# Nanobody design against an Actinomycetes STAS domain-containing protein

The target is a STAS domain-containing protein from Actinomycetes, possibly a single domain of it.

Target sequence: MTIAITTFDCGGARIRAHCRHLATVVSIWGEIDSDNVERVGEYLRRFILGNSPVVLDMSGVTEFTLAGVPLLSMFDDGCNAAGVEWTLVPSEAVSAMVGDVFPANHSVHEALRDLADAIDNRRQLVLPLIKKSA

Starting nanobody, numbered sequentially rather than by an antibody scheme: QVQLVESGGGLVQAGGSLRLSCAASGFTGEVWRMEWYRQAPGKEREGVASINFKGHGTRYADSVKGRFTISRDNAKNTVYLQMNSLKPEDTAVYYCNVLVIIGEYSAASYWGQGTQVTVSA

Predicted starting complex, target first:
């Protein structure tokens, strides 16, 4: 069941969501600043309401001003409150602004692997006979 | 009204030490980061050190690594810059900058008036 697979234009930024196996990858490219941060943030809220873990792929974000920090804080708070696992894949611009404050991975591939492992671990607590991959 | 109170500047001989402080008040919201910049006569303003008020992030300009240490007191919204082994090239007006999260999609940055540091040979 796919929630969103379209590209959303937020002024200086573009957003694309792909539903992958048991995780949603939300990719953002371009610039995040005070002019578009509210539109970006309001779009991201839909993934807090979902039941799938989220990889927030910001590796394509070339400019990330201070205004983007409260957006990430909102997303983190919302995901924690809803029990939605998430991880950030930052660009250099994003890393420079937020440092190590949010859970992060070096790449989307690494993030998907880690989230898939976390999902499988929860299922193994309930269904211990599920086949493990080595 | 937002206020940044800088202190600790002055005249010191080369090899000496100074400790700068900057306290931020009068704003709504949470301090995200505080930074020290400096500007020598005839030069562009440059970053010296920064510290995040959440997490563990600190950053230093290469020219001051190992000599300067930034630290914070979150309860007082205050940042400190311990400057050791001072050199004449550290002479500048030092500015405090605070980055504040003021709303769900809103942030602001404020600057102090600066404090003079003079290092004599």

Nothing here is measured in an assay; all structures and effects on binding are a model's predictions.

## CDR2 and the target surface around Val101

Trial 1 makes the replacement N52F in the binder's CDR2, and predicted affinity increases greatly. Asn52 only grazes target Val98 and Gly99, whereas Phe52 lies against Met97, Val98, Gly99 and Val101, where a target helix runs into a loop. The ring probably helps by covering this largely nonpolar surface. Binder Gly57 gains a backbone hydrogen bond to target Asp100, while binder Arg33 loses its bond to the target's Met97 backbone. This design becomes the template, the best so far, on which further replacements are made.

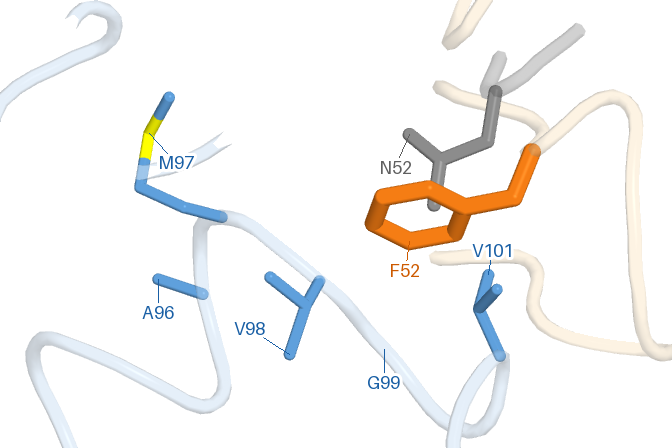
Binder replacement N52F, with the old side chain gray, the new one orange, and target Ala96, Met97, Val98, Gly99 and Val101 blue. Dashes in these pictures mark polar contacts in a single prediction; a bond that most other predictions lack is treated as absent in the text.

Trial 2 pairs K54H in CDR2 with S106N in CDR3 and underperforms the template in silico. Binder His54 rests on target Val101 as the lysine does, and binder Asn106, like the serine, only brushes target Pro70. These nearly unchanged contacts do not explain the decline. Neither replacement is kept.

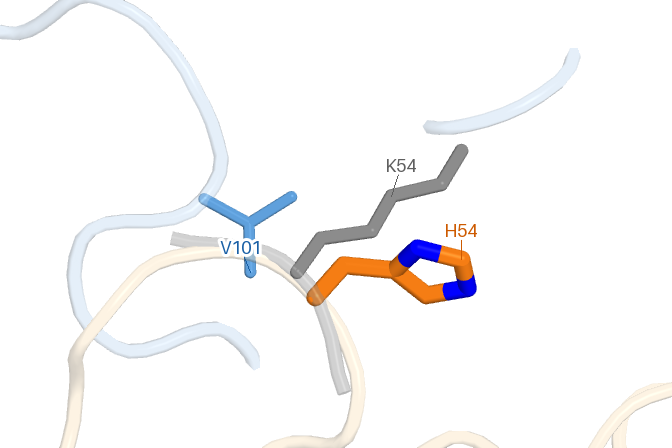
K54H beside target Val101.

## CDR3 and the target helices

Trial 3 combines S50N in CDR2 with Y105W in CDR3 and is predicted to boost binding. Binder Tyr105 sits against target Val37, Glu38, Gly41 and Glu42 on one helix and Leu71 and Met74 on another. Trp105 keeps these contacts and adds Pro70, though it gives up the tyrosine's hydrogen bonds to Glu42. Binder position 50 makes no lasting contact before or after. The broader indole may fill the space between the helices better, but its effect is not separated from that of S50N. Both enter the template.

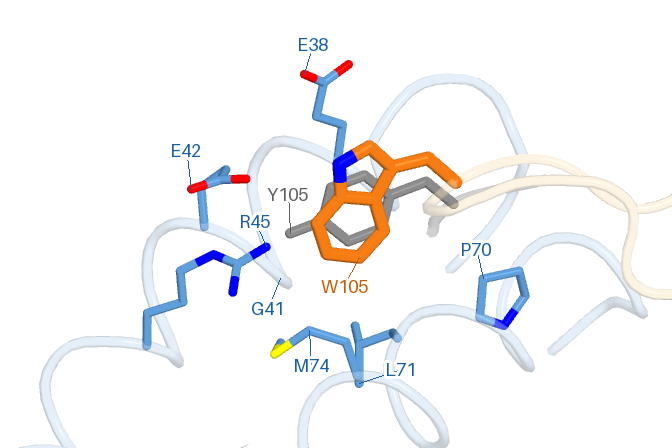
Y105W among target Glu38, Gly41, Glu42, Arg45, Pro70, Leu71 and Met74.

Trial 4, G103D in CDR3, is expected to reduce affinity sharply. Glycine and aspartate both merely skim target Pro70, and binder Trp105 loses its contact with that proline. This seems too little to explain so large a drop. The loop may need a backbone shape that glycine adopts most easily. Gly103 stays.

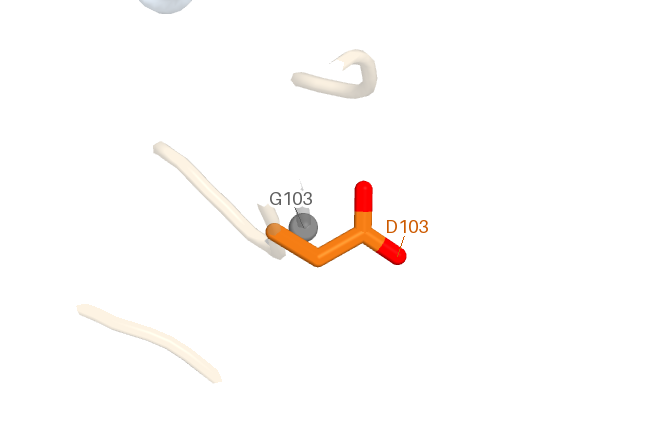
G103D, with no target residue near enough to be drawn.

## CDR2 and the CDR3 residues near target Leu66 and Pro70

Trial 5 introduces G55D and S106W, and predicted affinity is essentially unchanged. Binder Gly55 lightly touches target Asp100, while Asp55 leans on target Val101. Binder Trp106 engages target Pro70 no more than serine does, so its extra bulk apparently goes unused. The template remains as it is.

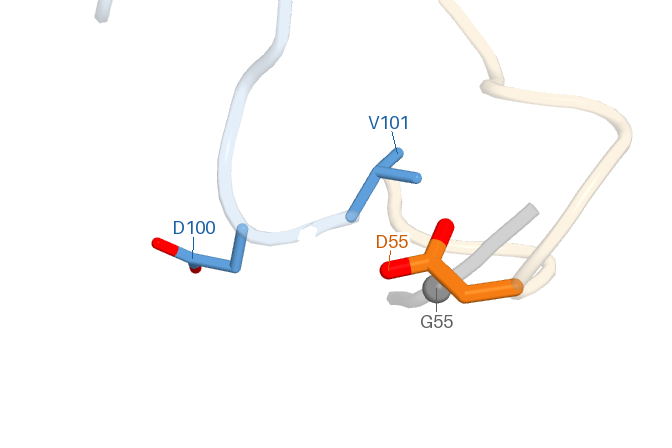
G55D near target Asp100 and Val101.

In trial 6, F52Q with A107I is predicted to diminish binding greatly. Of the ring's target contacts, Gln52 retains only Val101. Binder Ile107 adds target Val69 to the alanine's contacts with Leu66 and Pro70, but binder Ile101 loses Val69. Binder Trp32 and Arg33 also lose hydrogen bonds to the target backbone, and target Asp77 gains both a salt bridge to binder Lys54 and a like-charged neighbour in binder Glu30. Loss of the ring, crowding by isoleucine, or both could be responsible. The pair is dropped.

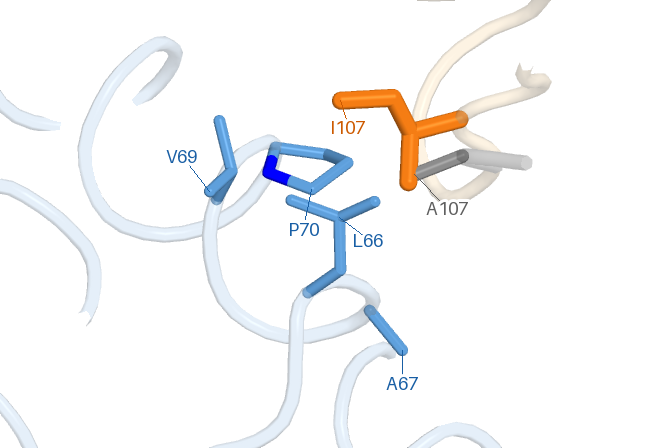
A107I with target Leu66, Ala67, Val69 and Pro70.

With F52Y and V100R in trial 7, predicted affinity decreases. Binder Tyr52 keeps most of the phenylalanine's packing and hydrogen-bonds to the backbone of target Met97 and Gly99. Binder Arg100 finds no stable partner, where valine grazes target Leu66. Binder Lys54 gains salt bridges to target Asp76 and Asp77, but binder Trp32 and Arg33 lose their bonds to the target's Met97 and Ala96 backbone. The new hydroxyl may compete with existing hydrogen bonds, though the arginine could also be costly. Neither is retained.

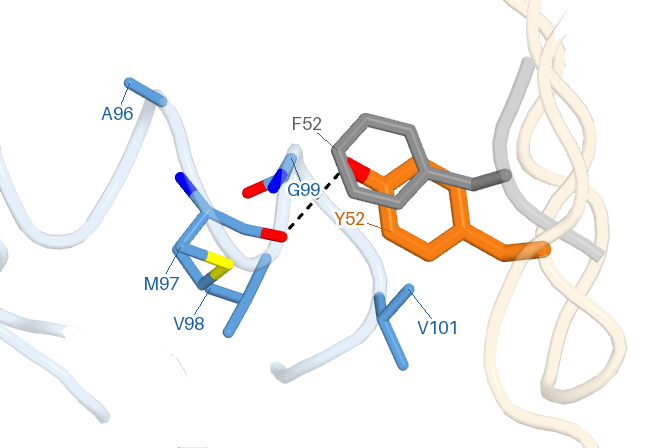
F52Y against target Ala96, Met97, Val98, Gly99 and Val101.

Trial 8 makes F52L alone, which underperforms in silico. Binder Leu52 has only glancing contact with the target from Met97 to Val101, where phenylalanine fits closely. Hydrophobicity alone therefore seems insufficient, and the reach and flat face of the ring probably matter. The template keeps Phe52.

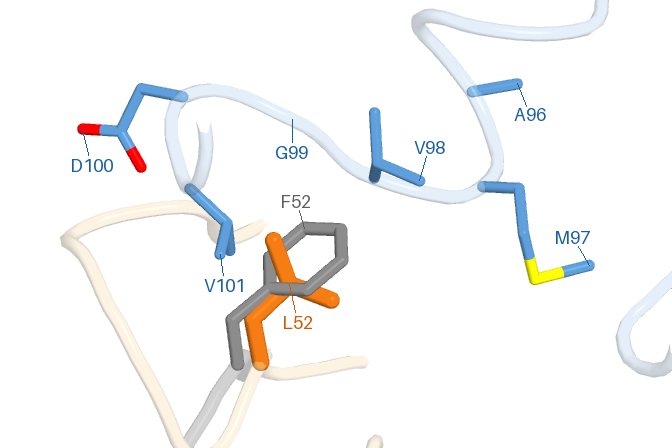
F52L alongside the target stretch from Ala96 to Val101.

Predicted affinity decreases steeply with A107D in trial 9. Binder Asp107 still meets target Leu66 but exchanges Pro70 for Ala67, and binder Trp105 loses contact with target Gly41 and Glu42. A carboxylate on this nonpolar patch probably pays to shed water without finding a compensating charge, and it may unsettle the nearby tryptophan. Ala107 is retained.

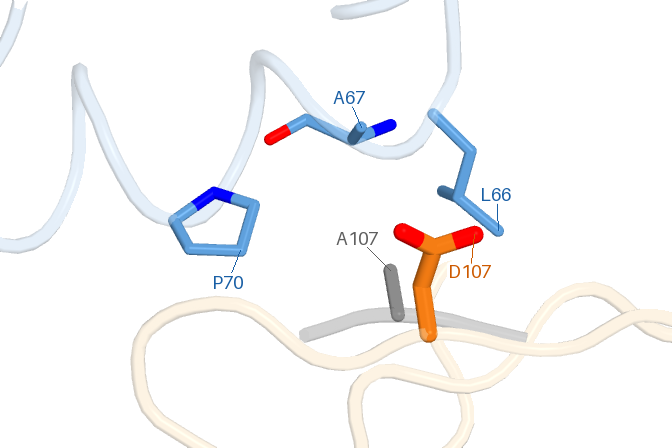
A107D next to target Leu66, Ala67 and Pro70.

## Binder position 105, its CDR3 neighbours and position 52

Trial 10, V100F with W105H, underperforms in silico by a wide margin. Binder Phe100 loses the valine's faint touch on target Leu66, and His105 holds none of the tryptophan's contacts with the target helices. The smaller, more polar ring is a likely cause, although this pair cannot establish that. Both are set aside.

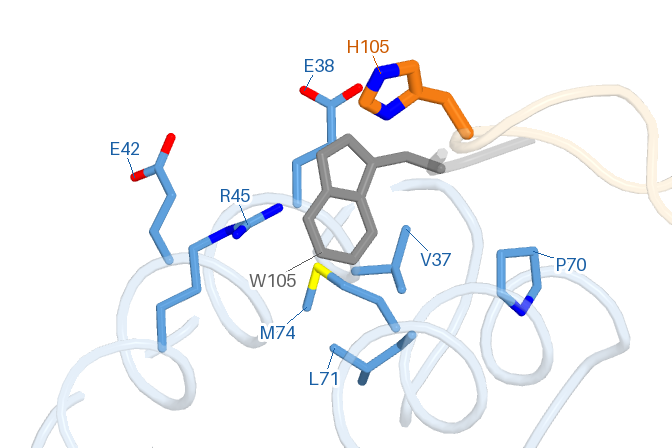
W105H with target Val37, Glu38, Glu42, Arg45, Pro70, Leu71 and Met74.

Trial 11 makes the single replacement W105K and is expected to reduce affinity greatly. Binder Lys105 only brushes target Glu38 and Pro70, forming no salt bridge despite the nearby glutamates. Binder Glu104 also loses its salt bridge to target Arg45. This site appears to reward a broad ring more than a complementary charge, and the ring may steady the adjacent loop. Trp105 stays.

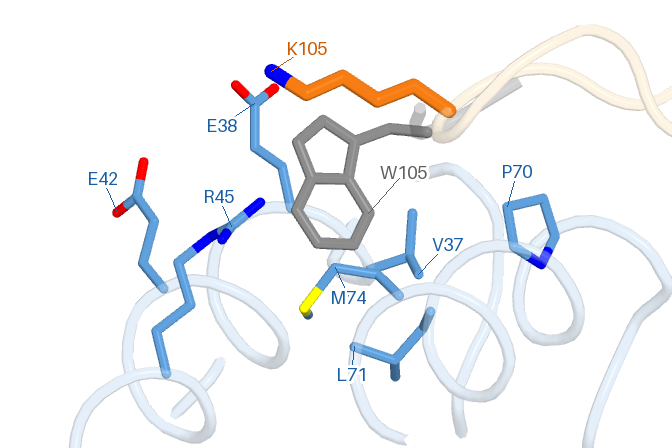
W105K amid target Val37, Glu38, Glu42, Arg45, Pro70, Leu71 and Met74.

L99I and S106V, made together in trial 12, are predicted to diminish binding. Binder position 99 still rests on target Leu66, and position 106 still skims target Pro70, but binder Trp105 loses its own Pro70 contact. Both new side chains branch close to the backbone and might shift the loop, though the contacts offer little explanation. The template is unchanged.

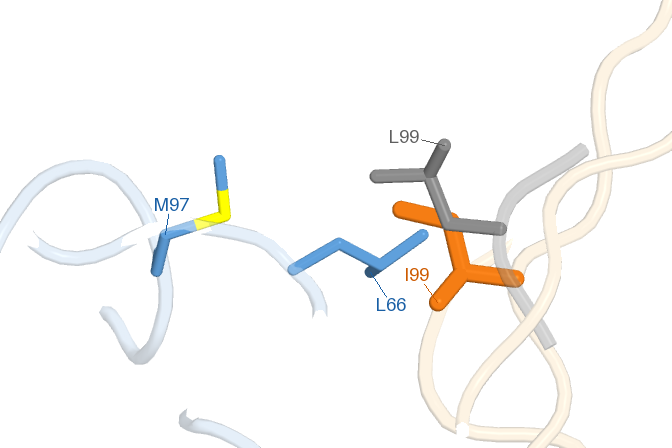
L99I near target Leu66 and Met97.

Trial 13 joins F52L to G103L, and predicted affinity decreases sharply. Binder Leu52 again sits loosely on the target, Leu103 loses the glycine's slight contact with target Pro70, and binder Trp105 parts from target Glu42. The drop exceeds that for F52L alone, suggesting that G103L carries its own cost. Since both a charged and a nonpolar side chain fare poorly at 103, the loop probably depends on glycine's flexibility or small size. Neither replacement is carried forward.

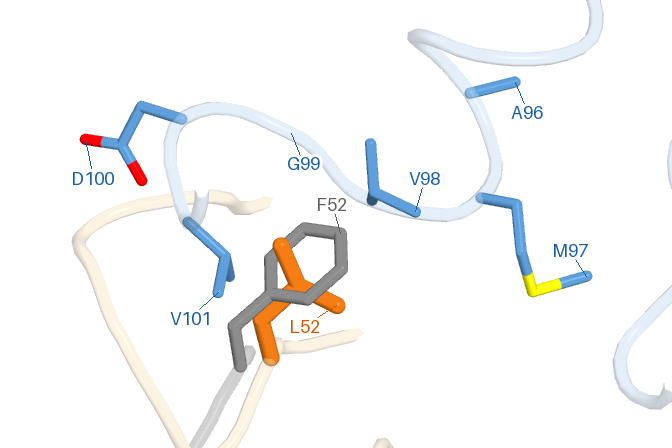
F52L facing target Ala96 through Val101.

Trial 14 combines E104P with W105Y and is expected to reduce affinity. Binder Pro104 removes a like-charge encounter with target Glu42, but also the salt bridge to target Arg45. Binder Tyr105 hydrogen-bonds to those same residues while lacking the tryptophan's packing against target Pro70 and Leu71. The lost bridge, the smaller ring or proline's rigidity could each contribute. The template keeps Glu104 and Trp105.

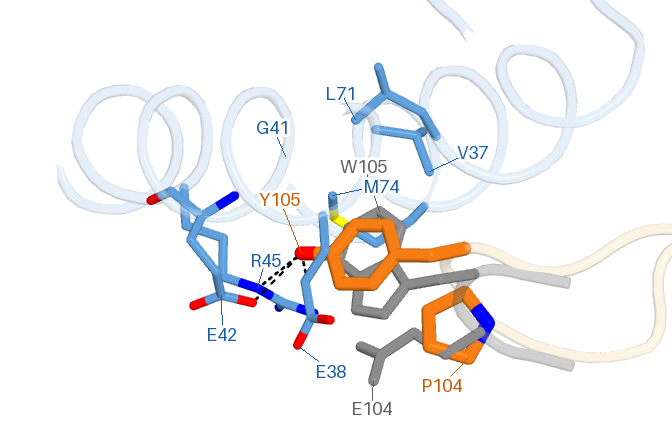
W105Y and E104P with target Val37, Glu38, Gly41, Glu42, Arg45, Leu71 and Met74.

In trial 15, F52Y plus W105Y underperforms in silico. Binder Tyr52 preserves the phenylalanine's contacts and adds hydrogen bonds to the backbone of target Ala96, Met97 and Gly99. Binder Tyr105 bonds to target Glu42 and Arg45 but loses Pro70. The added hydrogen bonds may not repay the cost of taking polar groups out of water, although the two tyrosines cannot be judged separately. Both are discarded.

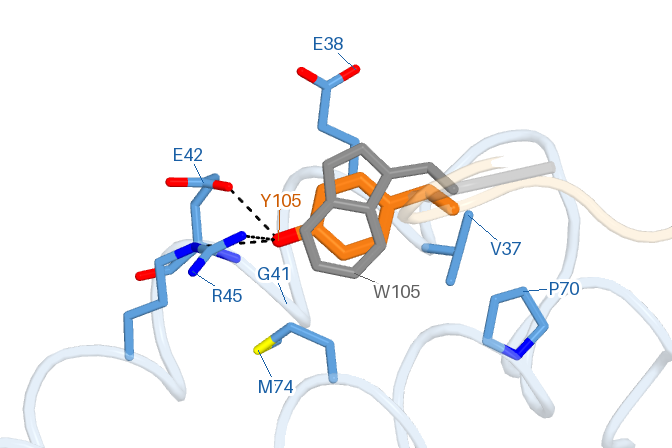
W105Y beside target Val37, Glu38, Gly41, Glu42, Arg45, Pro70 and Met74.

## Binder position 54 and the flanks of CDR3

Trial 16 brings in K54R and A108G and outperforms the template in silico. Binder Arg54 keeps the lysine's contact with target Val101 and also reaches a target helix, hydrogen-bonding to Ser73 and forming salt bridges with Asp76 and Asp77. Binder position 108 only grazes target Leu66, as alanine or glycine. The broad guanidinium group plausibly suits the adjacent carboxylates, but the glycine may contribute through loop shape. Both join the template.

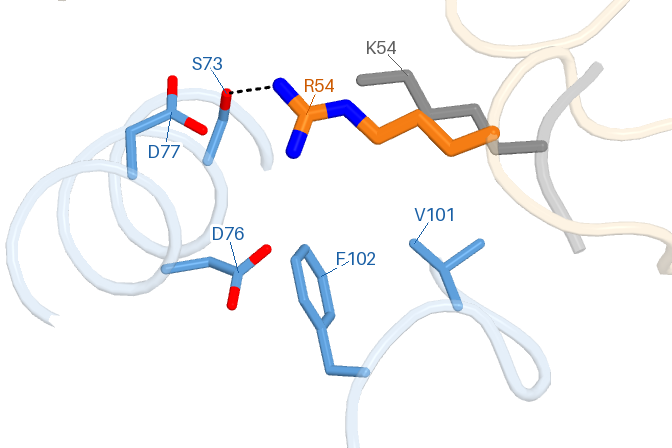
K54R with target Ser73, Asp76, Asp77, Val101 and Phe102.

Trial 17, L99D, is predicted to diminish binding. Binder Asp99 still contacts target Leu66, but now sets a charge against a hydrocarbon side chain, probably a poorer match than leucine. Binder Arg33 also loses the hydrogen bond to the target's Met97 backbone that it makes in the current template. Leu99 stays.

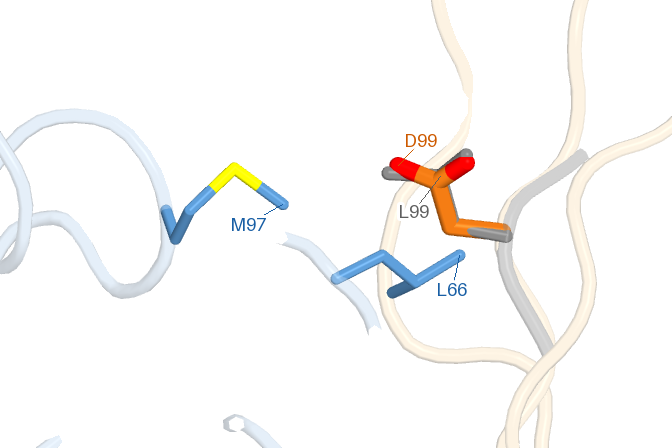
L99D beside target Leu66 and Met97.

With G108H in trial 18, predicted affinity decreases. Binder His108 scarcely meets target Leu66, much like glycine, and the losses lie elsewhere. Binder Arg33 and Arg59 give up hydrogen bonds to the backbone of target Met97 and Ala96, respectively, and binder Trp105 loses target Pro70. Bulk here may alter how the nanobody sits. Gly108 is kept.

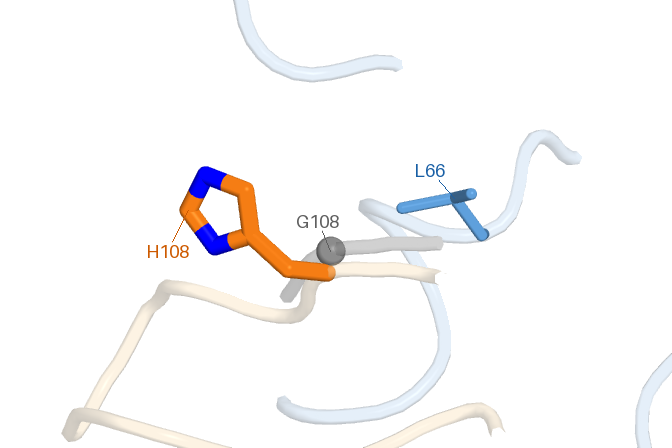
G108H near target Leu66.

## The whole interface

The best design overall is the template from trial 16, carrying S50N, N52F, K54R, Y105W and A108G. Together these replacements are expected to enhance affinity greatly over the starting nanobody, and the interface is predicted with confidence.

Final sequence: QVQLVESGGGLVQAGGSLRLSCAASGFTGEVWRMEWYRQAPGKEREGVANIFFRGHGTRYADSVKGRFTISRDNAKNTVYLQMNSLKPEDTAVYYCNVLVIIGEWSAGSYWGQGTQVTVSA

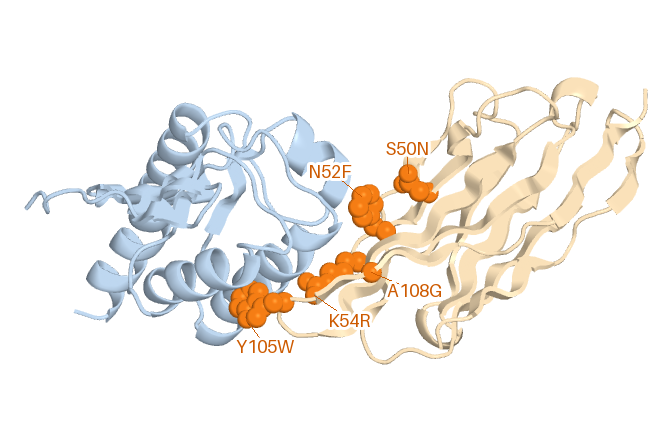
The final complex, with the target pale blue, the binder pale orange and side chains that differ from the start as orange spheres.

The predictions favor a binder with two aromatic anchors. Phenylalanine at 52 covers target Met97, Val98, Gly99 and Val101, and is the only gain traced to a single replacement. Tryptophan at 105 spans the target helices bearing Glu38 and Leu71. Designs that swap either for tyrosine fare worse despite extra hydrogen bonds, though always with another replacement present.

Around these anchors, the favored binder sets Arg54 against target Asp76 and Asp77, and Glu104 against target Arg45. Its Trp32, Arg33 and Arg59, never varied here, hydrogen-bond to the target backbone from Ser95 to Met97. Its nonpolar Leu99, Ile101 and small Ala107 cover target Leu66, Val69 and Pro70.

The predictions favor keeping glycine at binder position 103 and a small residue at 108, and show no benefit from enlarging 106. They argue against aspartate at 99 or 107, where it faces target Leu66, and against giving up the large aromatic side chain at either 52 or 105.